Designing a minibinder for a Lachnospiraceae CYTH domain-containing protein

The target is a CYTH domain-containing protein from Lachnospiraceae.

Target sequence: MGVEIERKWLVTEESLSKEQTIRKDELDYSDMEQGYLCRNPVVRIRKAKYKDGRTEFILCYKGKGLLEREEYNLPLTEEAYLVLREKIEGRLIEKRRYRLPYGKYCIEWDIFKADLKGLMYAEVEFPSGEEALAFHPPSWFSRELTGEAGYSNADLAFQ

Starting binder, the first reference: MTEYEELAEQILRSILDKPGDDPELRERALKIVEIIFEAKKLQFADNTDELDEMYDRLYEKNRRR

Folding the sequences together gives this model.
């Protein structure tokens, strides 16, 4: 179990126009669908199909806690995923996540599909709060959304 | 088989695809099944013994494959 320190930004077509060096065809990615079995505590299931054709099915549990929070994943078979998908609450979220190297960090660039088409996020995970605070986002990141209500994947699933 | 038994079975079967018995993964899976049932207000036996028994049956069946 580890501590996840993450910052999130909106990406818009306008902000993205400032970036001319990204070559999507060279990036690793996965096509994802995910839904929530329950929101509180968070129990989420996800199907991820990777660029190389490999498919993973994962259940993620996030416990409650102010100081320490249990987080862990369970692998799912495809059959289990399909049964559980029939039990999700809220909407099924579909997105493609590109993984873009950026210095020693990795930018996770989410491009949403279906009902959320047009929405894009960028997320970066940090090994410490100090590094998170010092991070200067590239110019194609728009407004920072870290910690803002309404913008988590769970919030999107229950709108 | 009831709806909640099917859900529990599928979660437990998923972790049995890993080589060997992993006691921590088993404990996580049993806890997650209970959490899901509580959150969705589904009835399953009020004790963990039935989930442990289900796991043991699935483990034995999987080992014989």
């Amino acid at each position: 179990m580890g501590v996840e320190i993450e910052r999130k930004w909106l990406v818009t077509e306008e902000s993205l126009s400032k970036e001319q060096t990204i070559r999507k065809d060279e990036l690793d990615y996965s096509d994802m669908e995910q839904g929530y079995l329950c929101r509180n505590p968070v129990v989420r299931i996800r199907k991820a199909k990777y660029k190389d054709g490999r498919t993973e099915f994962i259940l993620c549990y996030k416990g409650k806690g102010l100081l320490e929070r249990e987080e862990y994943n369970l692998p799912l078979t495809e059959e289990a995923y399909l049964v559980l998908r029939e039990k999700i609450e809220g909407r099924l979220i579909e997105k493609r996540r590109y993984r873009l190297p950026y210095g020693k960090y990795c930018i996770e660039w989410d491009i949403f599909k279906a009902d959320l088409k047009g929405l894009m996020y960028a997320e970066v995970e940090f090994p410490s709060g100090e590094e998170a605070l010092a991070f200067h986002p590239p110019s194609w990141f728009s407004r920072e959304l870290t910690g803002e209500a309404g913008y988590s994947n769970a919030d999107l699933a229950f709108q | 088989m009831t709806e909640y038994e099917e859900l529990a079975e599928q979660i437990l079967r998923s972790i049995l695809d890993k080589p060997g018995d992993d006691p921590e993964l088993r404990e996580r899976a049993l806890k997650i099944v209970e959490i899901i049932f509580e959150a969705k207000k589904l009835q399953f036996a009020d004790n963990t013994d039935e989930l442990d028994e289900m796991y043991d049956r699935l483990y034995e069946k999987n080992r014989r494959r």

All structures and binding effects described here are predicted by computation, not measured in a laboratory.

Mutant 1. Binder E3 forms a salt bridge with target K87, Q10 packs against A80 and V83, S14 touches L76 and hydrogen-bonds to the T77 backbone, and A29 rests on L74. What happens with E3D, Q10D, S14E and A29K together? Result: predicted affinity decreases, and the reference stays. The binder has no reliable placement on the target. Putting charges against largely nonpolar side chains may be costly, though no single substitution can be blamed.

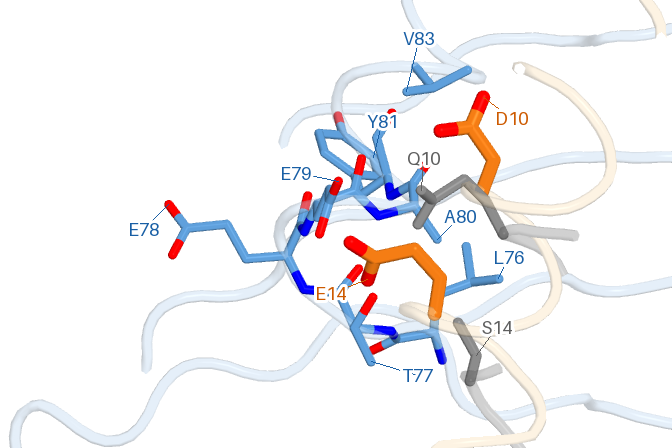
S14E and Q10D overlaid on the reference pose near target L76, T77, A80 and V83, with old side chains gray, new ones orange and target residues blue. Only one of the repeated predictions is pictured each time, with dashes for its possible hydrogen bonds; only those that persist from model to model count as bonds in the text.

Mutant 2. K18, on the binder's first helix, only grazes target P75. What does an aromatic ring do here, in K18F? Result: predicted binding is about the same, and the substitution is not kept. F18 packs against P75 and binder L7 reaches K87, while binder K40 loses its packing with L37. The gains and the loss may cancel.

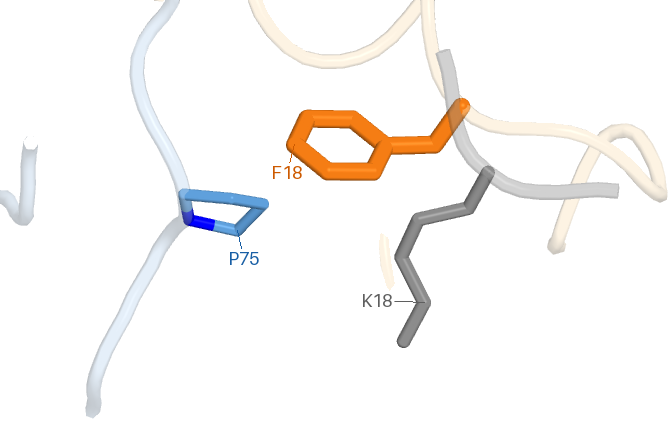
K18F beside target P75.

Mutant 3. Binder L7 packs against target L84, L25 touches L74, and K31 pairs with E70. Binder K40 touches L37, pairs with E89 and hydrogen-bonds to the backbones of L37 and K87. How do L7N, L25I, K31I and K40R fare? Result: the mutant scores below the reference and is dropped. Its position on the target is uncertain. Asparagine is a poor partner for leucine and isoleucine cannot form a salt bridge, so either could contribute.

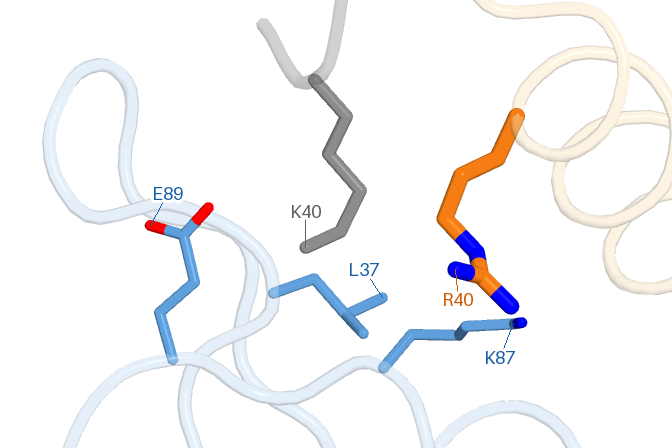
K40R overlaid on the reference pose near target L37, K87 and E89.

Mutant 4. On the binder's second helix, I32 sits among target L59, Y61, Y72 and L74, and I36 touches V43. What follows from I32Y with I36F? Result: the pair is predicted to diminish binding, so both isoleucines stay. No dependable pose emerges. One or both rings may be too bulky for this hydrophobic patch.

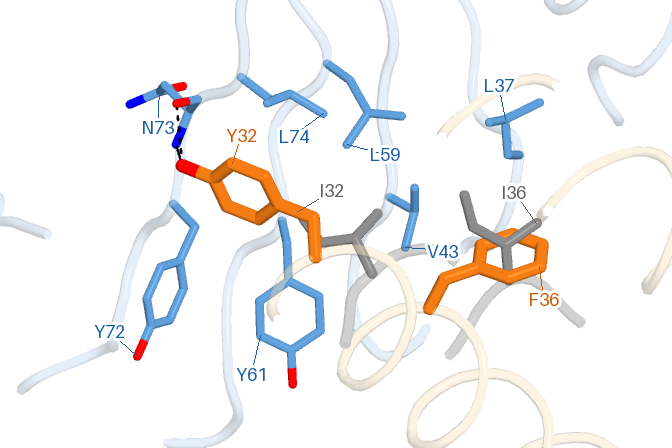
I32Y and I36F among target V43, L59, Y61, Y72 and L74.

Mutant 5. The methyl group of binder A29 lies against target L74. How does the larger side chain of A29L compare? Result: this is a poorer predicted binder, and alanine remains. The complex cannot be modelled with confidence. Since leucine is also nonpolar, limited room is the likelier explanation.

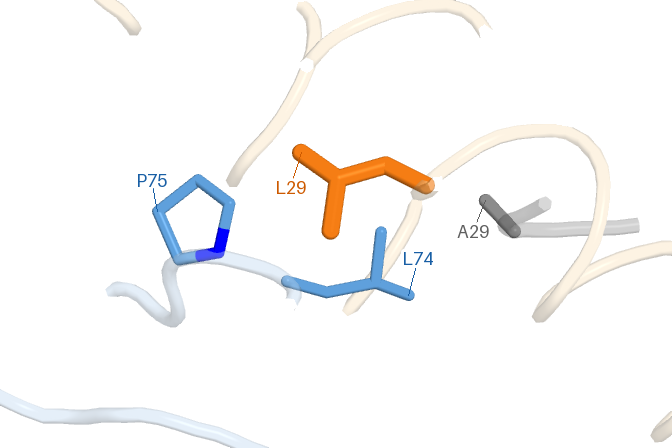
A29L overlaid on the reference pose near target L74 and P75.

Mutant 6. Binder I11, on the first helix, lightly brushes target L74 and L84. What is the effect of I11V, which removes one carbon? Result: the substitution is expected to hurt binding and is set aside. The binding arrangement becomes uncertain. Such light contacts hardly explain this, although I11 may help support the binder's own fold.

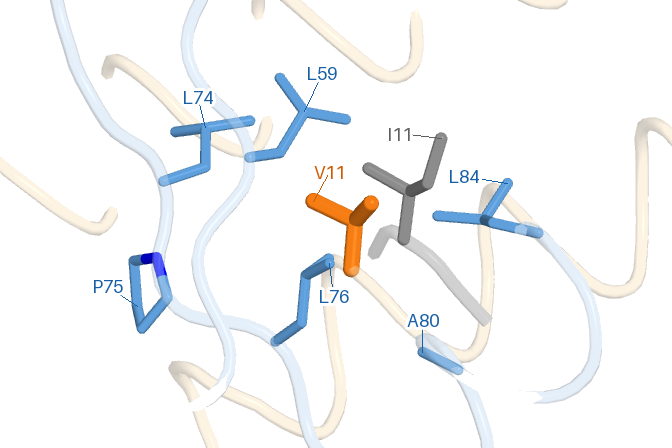
I11V overlaid on the reference pose near target L59, L74 and L84.

Mutant 7. Binder E6 makes marginal contact with target V83, and A29 touches L74. What do E6Q and A29V do together? Result: predicted affinity decreases, leaving the reference unchanged. Again there is no trustworthy pose. Every larger residue tried at position 29 has appeared in a poorer mutant, which fits crowding, but E6Q could also contribute.

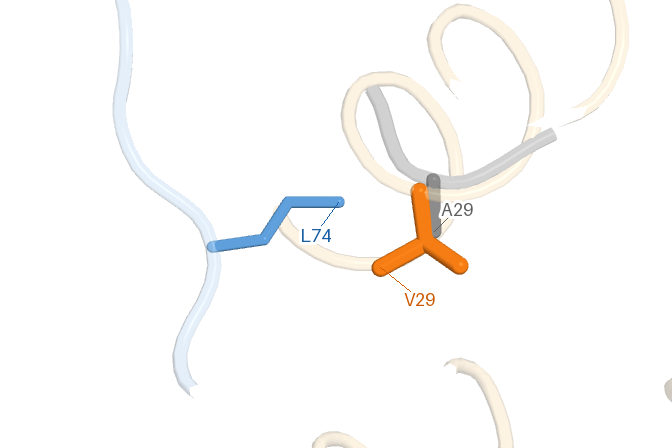
A29V overlaid on the reference pose beside target L74.

Mutant 8. Binder E3 and K31 form salt bridges with target K87 and E70, respectively, while D17 touches T77 and K18 skims P75. Where do E3L, D17R, K18F and K31S lead? Result: the mutant scores below the reference and is not adopted. It finds no clear placement. K18F was neutral alone, so suspicion falls on the other substitutions, which remove both charge pairs and reverse the charge at position 17.

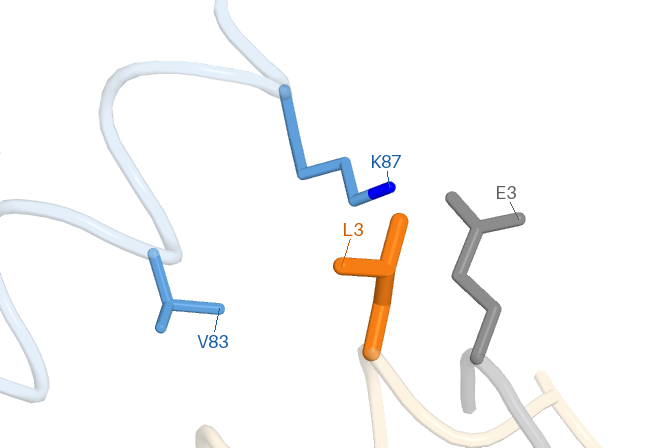
E3L overlaid on the reference pose near target V83 and K87.

Mutant 9. Binder L7 lies against L84 on a target helix. Does moving the side chain's branch point, with L7I, matter? Result: L7I is predicted to boost binding greatly and becomes the reference. I7 packs against both L84 and K87, while binder E6 gains contact with K87 and Q10 with L84. Isoleucine and leucine have the same size, so shape probably lets the two helices fit more closely.

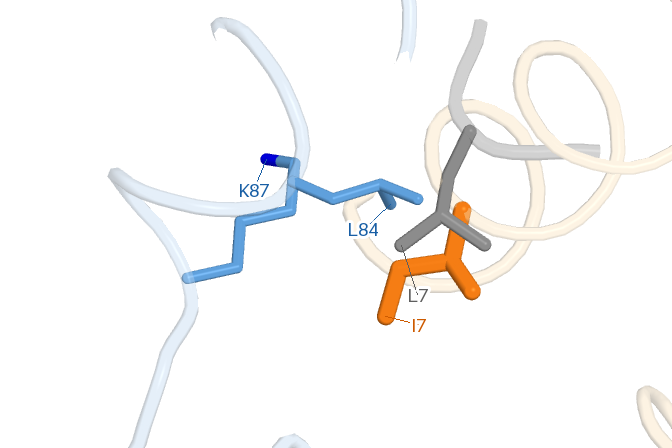
L7I beside target L84 and K87.

Mutant 10. Binder S14 meets target L76 and the T77 backbone, and I32 occupies the patch around L59, Y61 and L74. Binder I35 touches P41 and Y61, and A39 touches C38. What comes of S14Q, I32F, I35Y and A39I? Result: predicted affinity decreases sharply, and the L7I design remains the reference. No convincing complex forms in the model. Each substitution adds bulk at an existing contact, suggesting overcrowding without showing where.

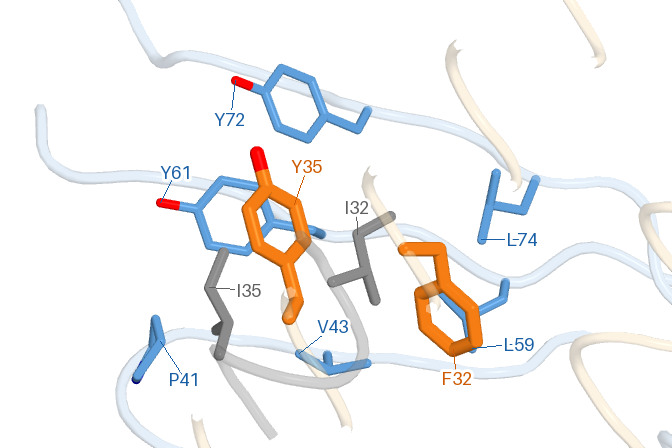
I32F and I35Y overlaid on the reference pose near target P41, L59, Y61, Y72 and L74.

Mutant 11. Binder P19, at the end of the first helix, has no consistent target contact. What does P19Y change? Result: it makes a poorer predicted binder and is not retained. Y19 reaches target P75 and binder I15 gains L74, but D17 loses T77. That loss, or the removal of proline's backbone constraint, may outweigh the new packing.

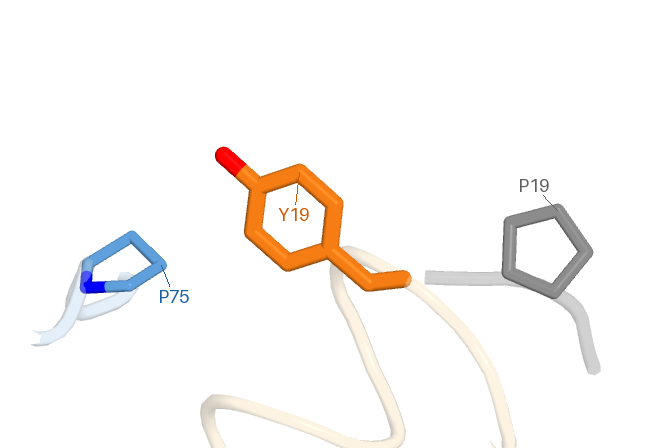
P19Y beside target P75, with the old binder overlaid on the new pose.

Mutant 12. Binder Q10 now touches target A80, V83 and L84, K18 grazes P75, and neither P19 nor the loop residue D46 has a steady target partner. How do Q10A, K18F, P19Y and D46P combine? Result: the mutant scores above the reference and replaces it, with all four substitutions. A10 keeps the glutamine's partners, F18 spreads over P75, L76 and T77, Y19 touches P75, and P46 stays off the interface. Binder I15 gains L74, while E6 loses V83, A29 loses L74, and R28 loses a hydrogen bond to the N73 backbone. Neither aromatic substitution helped alone. A smaller residue at position 10 may let the rings settle onto the target loop, but the credit cannot be divided.

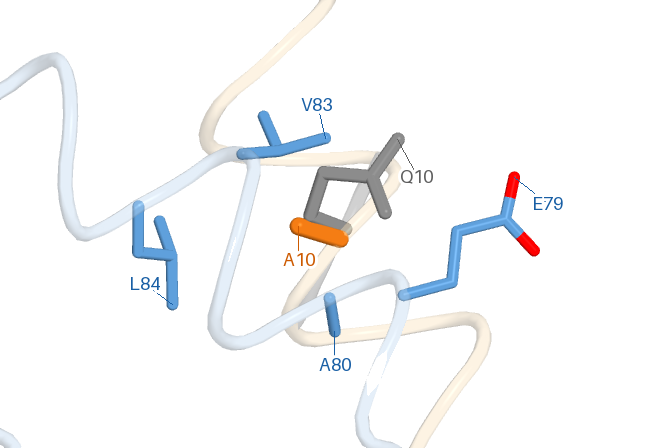
Q10A near target A80, V83 and L84.

Mutant 13. Binder D17 rests against target T77, and K31 pairs with E70. What happens when both side chains lengthen but keep their charges, through D17E and K31R? Result: predicted affinity increases, and this becomes the reference. E17 and R31 keep the same partners, while binder K40 loses its packing with L37. These contacts do not explain the gain, though glutamate generally suits a helix better than aspartate.

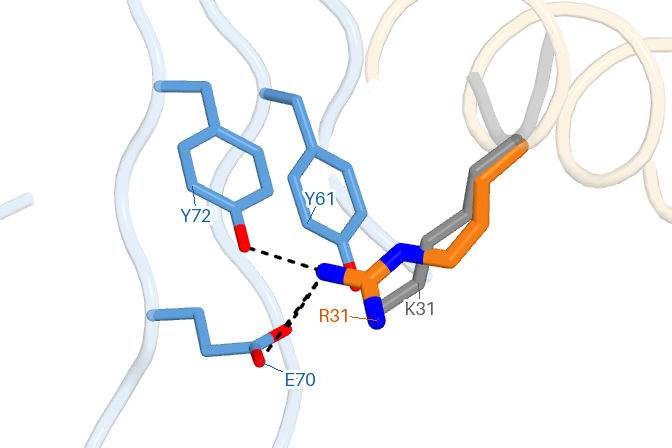
K31R near target Y61, E70 and Y72.

Mutant 14. Binder S14 touches target L76 and hydrogen-bonds to the T77 backbone. How does the hydrophobic S14L fare? Result: it is expected to hurt binding severely, so serine stays. The pose is no longer well defined. Leucine is larger and lacks the hydroxyl. Together with the mutants carrying glutamate or glutamine here, this suggests a tight site suited to a small hydrogen-bonding residue.

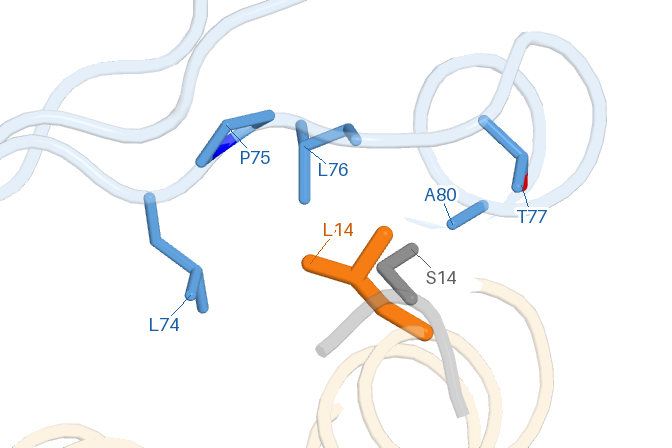
S14L near target L74, P75, L76, T77 and A80.

Mutant 15. Binder E17 touches target T77, and A39 sits against C38. What do E17M and A39D bring? Result: the mutant scores far below the reference and is discarded. Both positions keep their partners, but D39 lies close to the negatively charged target E89, and binder K40 loses its hydrogen bond to the L37 backbone. Binder I11, I32 and I36 gain contacts with L84, V43 and L37, respectively. Charge repulsion plausibly outweighs that packing, although E17M is not tested separately.

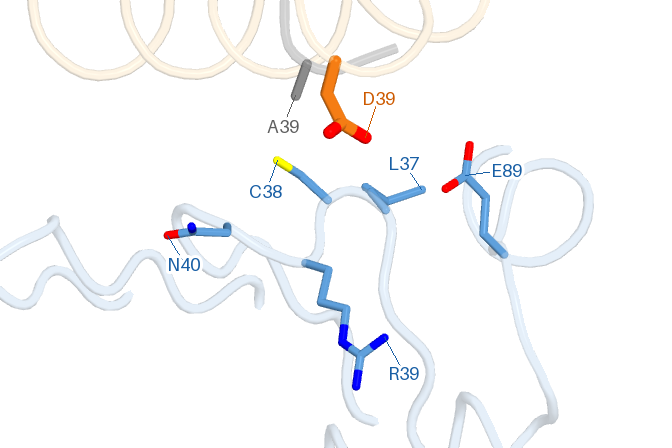
A39D near target L37, C38 and E89.

Mutant 16. Binder R31 pairs with target E70, and I32 currently packs against L59, Y61 and L74. Binder T2 and D52 have no lasting target contacts. What is the net effect of T2S, R31K, I32L and D52N? Result: predicted affinity is essentially unchanged, and the reference is retained. K31 preserves the salt bridge, L32 packs against Y61 and Y72, and S2 and N52 stay off the interface. Similar chemistry seems tolerated at positions 31 and 32, unless opposing effects cancel.

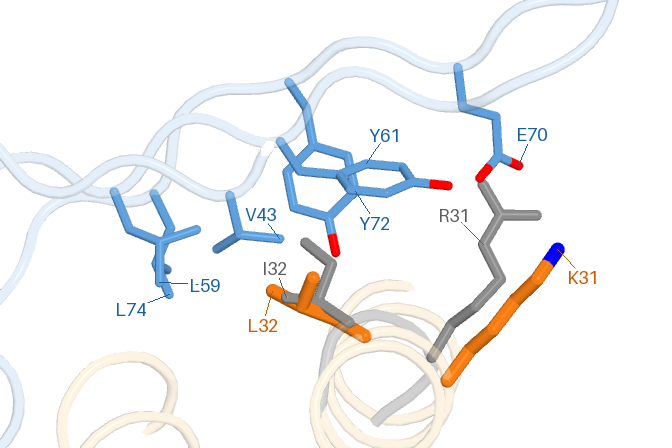
I32L and R31K near target L59, Y61, E70, Y72 and L74.

Mutant 17. Binder Y4, early in the first helix, makes no steady contact with the target. What does removing its ring, with Y4A, do? Result: the mutant is a better predicted binder and becomes the reference. A4 also has no target partner, so direct contacts offer no explanation. Alanine's preference for helices may play a part.

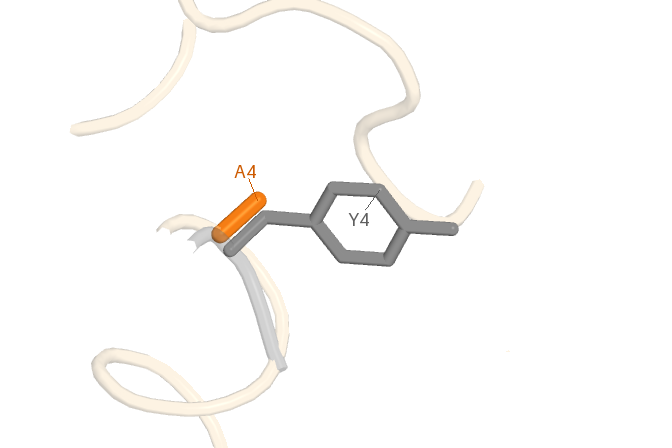
Y4A, with no target residue close enough to be drawn.

Mutant 17 is the best design overall, carrying Y4A, L7I, Q10A, D17E, K18F, P19Y, K31R and D46P. It is a far better predicted binder than the starting design, and its interface is modelled with confidence.

Final sequence: MTEAEEIAEAILRSILEFYGDDPELRERALRIVEIIFEAKKLQFAPNTDELDEMYDRLYEKNRRR

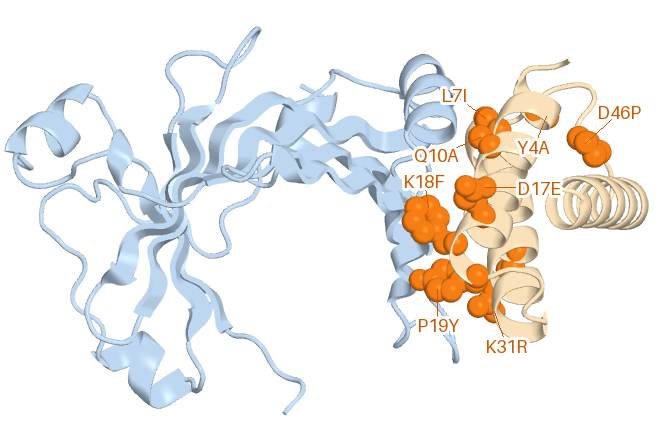
The final complex, with the target pale blue, the binder pale orange and side chains that differ from the start as orange spheres.

The predictions favor two binder helices with closely fitted hydrophobic side chains. On the first, I7 suits target L84 and K87, A10 lies against A80, V83 and L84, and position 11 prefers isoleucine to valine. The small, polar S14 bonds to the T77 backbone. F18 and Y19 cover the target around P75, though they are favored only as part of a combination. On the second helix, position 32 takes isoleucine, or apparently leucine, in the patch formed by L59, Y61, Y72 and L74. I35 meets P41 and Y61, I36 meets V43, and the small A39 meets C38.

Complementary charges accompany this packing: in the final model, binder E6 pairs with target K87 and K40 with E89, and a basic residue at position 31 can pair with E70. The predictions argue against enlarging S14 or A29. Less directly, since these substitutions came in groups, they also disfavor aromatic rings at positions 32, 35 and 36, removing salt bridges, and placing an acidic residue at position 39 beside target E89.